# Mutating a minibinder against the RpfC HPt domain

The target was the HPt domain of the sensory/regulatory protein RpfC from Xanthomonas campestris pv. campestris.

Target sequence: GEEFERQFVRQCLDDAQNCVGDIERDGTCSDWEQLRESAHALRGVASNLGLAQVASSGGELMRMADWQLQAEWRLRLSTLREQLKAGKDALDAR

Starting minibinder: SINKKVNNLIAEYYQMVSPTMSDELVDLLVELFNLLEELAKNVGKDEKKVEELEEKIEEVVEEMEEDAESEQDKENVEIVKELIKIIAELLQ

Folding the sequences together gives this model.
Amino acid sequence: GEEFERQFVRQCLDDAQNCVGDIERDGTCSDWEQLRESAHALRGVASNLGLAQVASSGGELMRMADWQLQAEWRLRLSTLREQLKAGKDALDAR
Amino acid sequence: SINKKVNNLIAEYYQMVSPTMSDELVDLLVELFNLLEELAKNVGKDEKKVEELEEKIEEVVEEMEEDAESEQDKENVEIVKELIKIIAELLQ
Repeated sequence: GEEFERQFVRQCLDDAQNCVGDIERDGTCSDWEQLRESAHALRGVASNLGLAQVASSGGELMRMADWQLQAEWRLRLSTLREQLKAGKDALDAR
Repeated sequence: SINKKVNNLIAEYYQMVSPTMSDELVDLLVELFNLLEELAKNVGKDEKKVEELEEKIEEVVEEMEEDAESEQDKENVEIVKELIKIIAELLQ
């Protein structure tokens, strides 16, 4: 029902926020394999929420080589945060 | 490790040159840097693979030289060629 759907969306948003936090931890530690795994999880959760831009950004991170993640991870994380905030605001407005 | 040193150098040079390269050259740069990373993983292990990678690297560099039209692109390609020399010395 409607209450179950709201709880599902709230849980997915919490999961997405946790994945973004994991990506920050992984990048700070230069753990690129783990960062790709966190991005994979984010893509799945974002897809469940219908947040196409977040899912696309997660997919890009999953496919990046270590050297490229090392060069770009902070910029990509900043973009992810903006995209997730926009997605959360859109879902909350419904 | 040698792989970490190569990755650090590649990432550093990417940040240095990519903001002023044309989009076509950035695509070639990414291809080149993926080949250099793979080269570092195979040196001393799979010499046939190393030879194949070196040949591909030469081809990509040649294409970058051909595609560089602006003075900035030409300067950036020369910087990338210097990086390749540094990596070659590290891998010896």

Every structure and outcome described here came from computational prediction, not from laboratory measurement.

## 1. Y14K, Q15S and E37L

The first mutant combined Y14K and Q15S in the binder's helix 1 with E37L in helix 2, and it scored far below the starting design. In that design, Y14 lay against the target's W67 and E72 and formed a hydrogen bond to E72. Binder Q15 touched target A71 and hydrogen-bonded to its backbone, while binder E37 rested against target W67, close to the negative charge of D66.

With all three replaced, the binder could no longer be placed on the target with confidence. Losing the tyrosine's ring and hydroxyl was one plausible cause, but the effects of the mutations could not be separated. The starting design remained the parent, the best design so far and the basis for the next mutant.

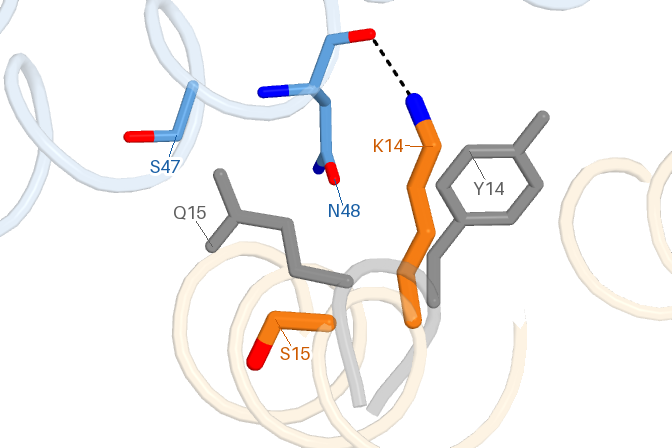
Y14K and Q15S with target S47 and N48, the old binder laid onto the new pose, with old side chains in gray, new ones in orange and target residues in blue. Only one of the repeated predictions is pictured each time, with dashes for its possible hydrogen bonds; the discussion ignores those that don't recur across predictions.

## 2. Q15I

With Q15I alone, computed binding went up. The glutamine in helix 1 had both touched target A71 and hydrogen-bonded to its backbone. Isoleucine kept the contact and gave up the bond.

Alanine offers a small nonpolar surface, and a branched hydrocarbon side chain may have suited it better than an amide did. An exposed hydrogen bond can also be worth little, since water competes for both partners. This mutant became the parent.

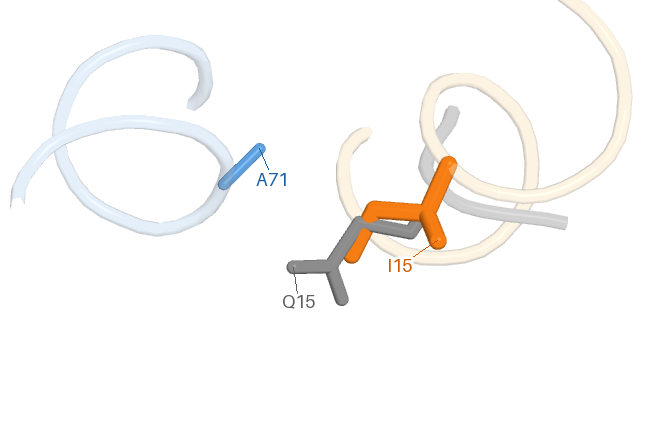
Q15I beside target A71.

## 3. N8S, T20N and V30I

The combination of N8S, T20N and V30I scored above the parent. In helix 1, S8 preserved the hydrogen bond that asparagine had made to target Q70. Binder position 20, in a loop, had no lasting contact with the target before or after. In helix 2, V30 had touched target W67 and Q68, whereas I30 leaned only on W67. Elsewhere, binder E37 gained a hydrogen bond to the backbone of W67.

The larger isoleucine may have fitted the tryptophan more snugly, and the new bond may have helped, but no single mutation could be credited. All three were carried forward.

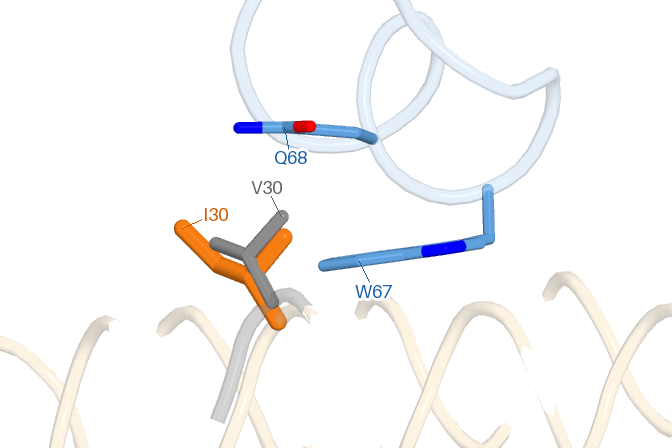
V30I with target W67 and Q68.

## 4. K5E

K5E left computed binding essentially unchanged. Neither lysine nor glutamate at this helix 1 position made a persistent contact with the target, which probably explained why even a charge reversal mattered so little. The parent kept K5.

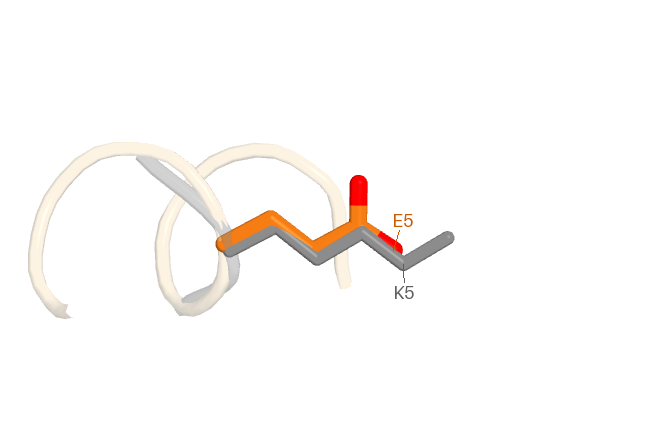
K5E, with no target residue near enough to be drawn.

## 5. I10V, D27E and V60K

Computed binding rose when I10V, D27E and V60K were introduced together. Only position 10, in helix 1, touched the target, and valine sat against W67 as isoleucine had. Binder positions 27 in helix 2 and 60 in helix 3 stayed out of regular contact.

Valine retained the branched, nonpolar character of isoleucine with one carbon fewer, so it remained a reasonable partner for the tryptophan ring. The contacts did not reveal where the gain came from, however. The triple mutant became the parent.

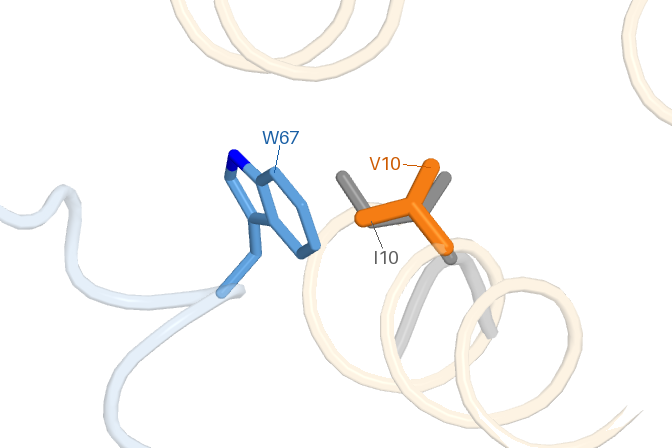
I10V next to target W67.

## 6. N3V

N3V, near the start of helix 1, scored above the parent. Neither the asparagine nor the valine engaged the target consistently, so the contacts did not explain the improvement. An indirect effect on the binder's helix was possible, though nothing established it. V3 was carried forward.

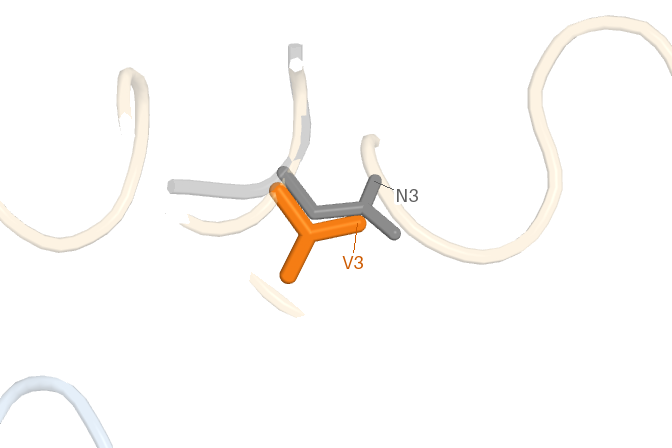
N3V, with no target residue close enough to show.

## 7. I79L

The I79L mutant scored about level with the parent. This swap in helix 4 moved the branch point of a hydrophobic side chain without changing its size, and neither version took part in the interface. The parent retained I79.

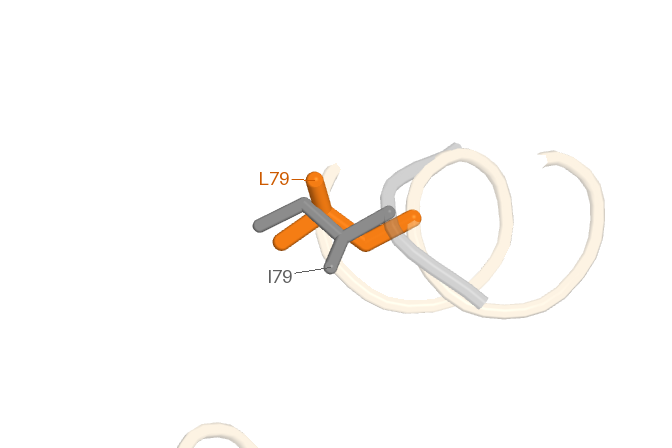
I79L, with no target residue within drawing range.

## 8. E51K

After E51K, computed binding stayed about where it had been. The position lay in helix 3 and lacked a stable target contact with either charge. As with K5E, reversing a charge outside the interface seemed to matter little, and the mutation was not kept.

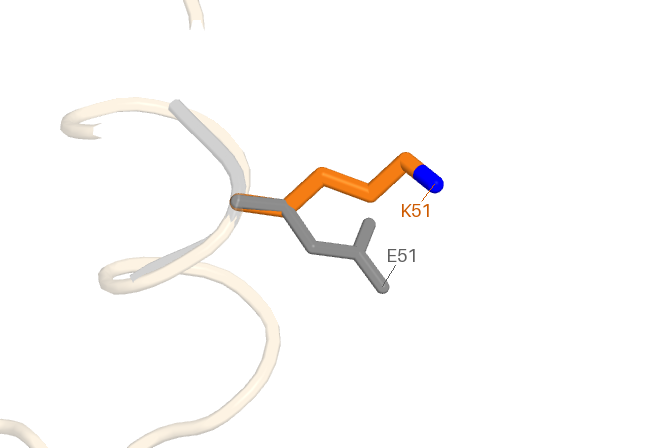
E51K, too far from the target for any of its residues to be drawn.

## 9. I30H

With I30H, computed binding went down. Histidine at this helix 2 position still lay against target W67, just as isoleucine had, so the difference probably came from the character of the contact. The flat, polar imidazole may have covered the tryptophan less well than a branched hydrocarbon, and its nitrogens are costly to shield from water without hydrogen-bond partners. I30 stayed in the parent.

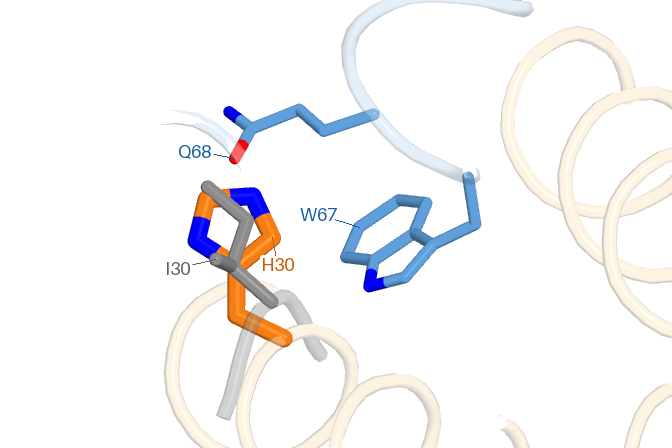
I30H with target W67 and Q68.

## 10. E37M

E37M scored far below the parent. The glutamate in helix 2 had rested against target W67 and hydrogen-bonded to its backbone, despite sitting near the like charge of target D66. Methionine only grazed W67. Contacts along helix 1 shifted too: binder S8 lost its hydrogen bond to target Q70, and binder A11 lost touch with target A71. Binder N7 picked up a contact with D66 and hydrogen bonds to Q70 and the W67 backbone, which did not rescue the mutant.

Removing a negative charge beside an aspartate might have looked helpful. Yet a carboxylate is a much better hydrogen-bond acceptor than methionine's sulfur, and its hold on W67 apparently outweighed any repulsion. The parent kept E37.

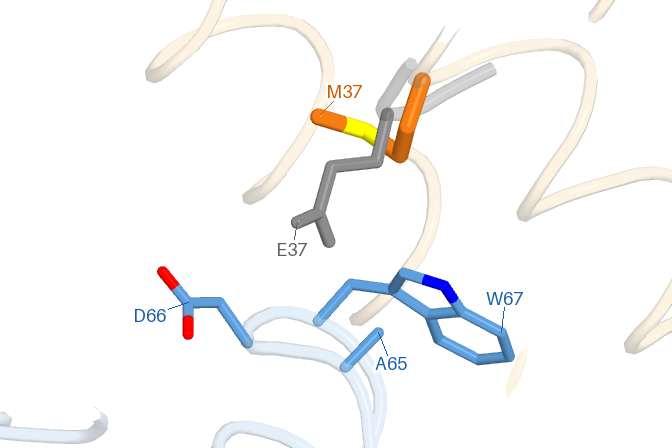
E37M with target A65, D66 and W67.

## 11. A11K

Computed binding dropped steeply with A11K. The alanine in helix 1 had nestled against target Q70 and A71. In the mutant, the binder adopted a different pose, and the lysine met target W67 instead.

A likely reading was that alanine's methyl group let the binder approach the target helix closely, leaving no room for a long, charged side chain. The mutation was discarded.

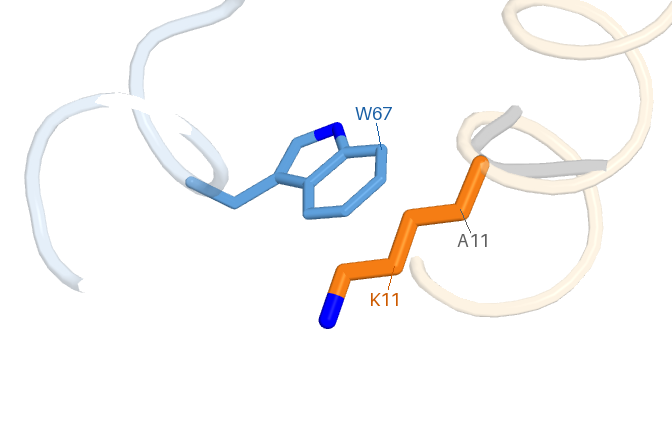
A11K and target W67, with the old binder laid onto the new pose.

## 12. V10L, I15Q and N34T

Together, V10L, I15Q and N34T scored roughly the same as the parent. In helix 1, L10 maintained the contact with target W67, and Q15 touched target A71 and restored the hydrogen bond to its backbone. In helix 2, T34 hydrogen-bonded to W67 as asparagine had, and E37 gained a contact with target D66.

Each replacement could still do its predecessor's job, which may have explained the even result. Because glutamine at position 15 had earlier scored below isoleucine, the other mutations might have offset a loss, but neither was tested alone. The parent was unchanged.

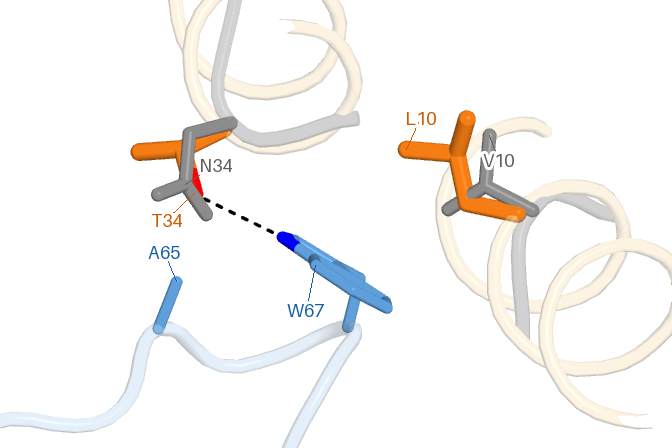
N34T and V10L with target A65 and W67.

## 13. I15Q, E27D and I30T

The mutant carrying I15Q, E27D and I30T scored below the parent. Binder Q15 again touched target A71 and bonded to its backbone, and binder Y14 gained a contact with A71. Position 27 remained outside the interface. T30 still met target W67, but binder E37 lost its hydrogen bond to that residue's backbone.

Threonine put a smaller, more polar side chain beside the tryptophan, so the decline was consistent with I30H. Giving up I15 or the E37 bond could also have contributed. None of these mutations was kept.

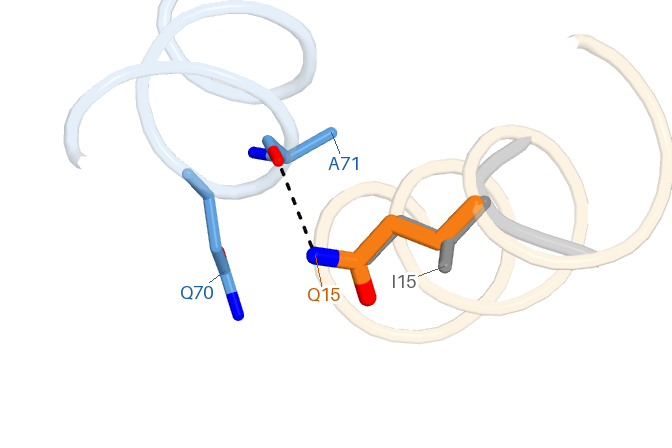
I15Q with target Q70 and A71.

## 14. S8Q, V10I and E37K

S8Q, V10I and E37K together sent computed binding far down. In the parent, S8 hydrogen-bonded to target Q70, V10 touched target W67, and E37 both touched W67 and bonded to its backbone. The mutant had no reliable placement on the target, so its contacts could not be interpreted.

Lysine might have been expected to pair with target D66, but no benefit appeared. E37K was a natural suspect, since E37M alone had been so costly and the starting design had accommodated I10, although S8Q could not be ruled out. The parent stood.

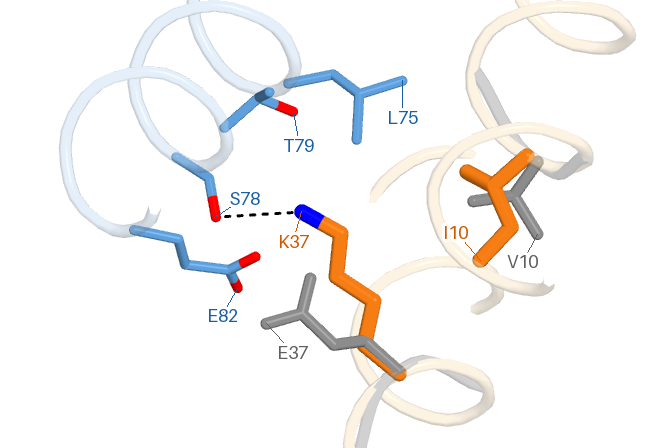
E37K and V10I with target L75, S78, T79 and E82, the old binder laid onto the new pose.

## The resulting design

The best design overall was mutant 6, which carried N3V, N8S, I10V, Q15I, T20N, D27E, V30I and V60K. It scored far above the starting design, and its interface was predicted with moderate confidence.

Final sequence: SIVKKVNSLVAEYYIMVSPNMSDELVELLIELFNLLEELAKNVGKDEKKVEELEEKIEEKVEEMEEDAESEQDKENVEIVKELIKIIAELLQ

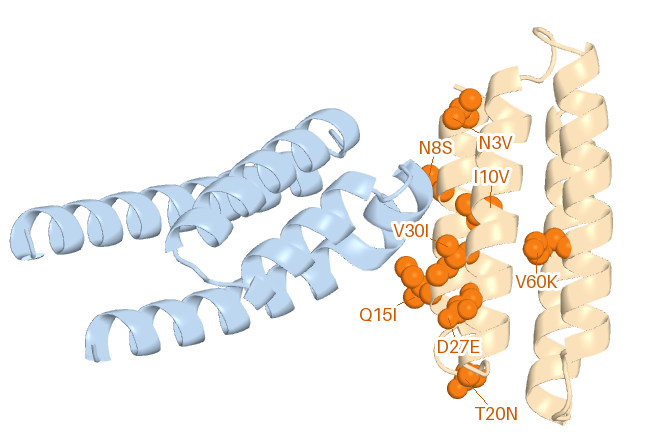
The whole final complex, with the target in pale blue, the binder in pale orange and side chains that differ from the start as orange spheres.

## What this target wants from a binder

The predictions favored a binder whose first two helices surrounded target W67. Binder N7, V10, Y14, I30, F33 and E37 all lay against it, while N34 supplied a hydrogen bond. Position 30 did best with a branched, nonpolar side chain, and designs with histidine or threonine there scored lower. Position 10 kept its contact as valine, isoleucine or leucine, and position 34 kept its bond as asparagine or threonine.

Helix 1 also covered target Q70, A71 and E72. Here the favored design had a small hydrogen-bonding residue at position 8, alanine at 11 and nonpolar isoleucine at 15. Its Y14 hydrogen-bonded to E72, although that residue's contribution was never isolated. Mutations outside the interface were neutral or accompanied gains that the contacts left unexplained.

The predictions argued most strongly against a long, charged residue at position 11 and against replacing the glutamate at position 37. Every mutant lacking E37 scored far below its parent, including the one with no other change. Even beside target D66, the favored side chain there was a carboxylate able to reach the backbone of W67.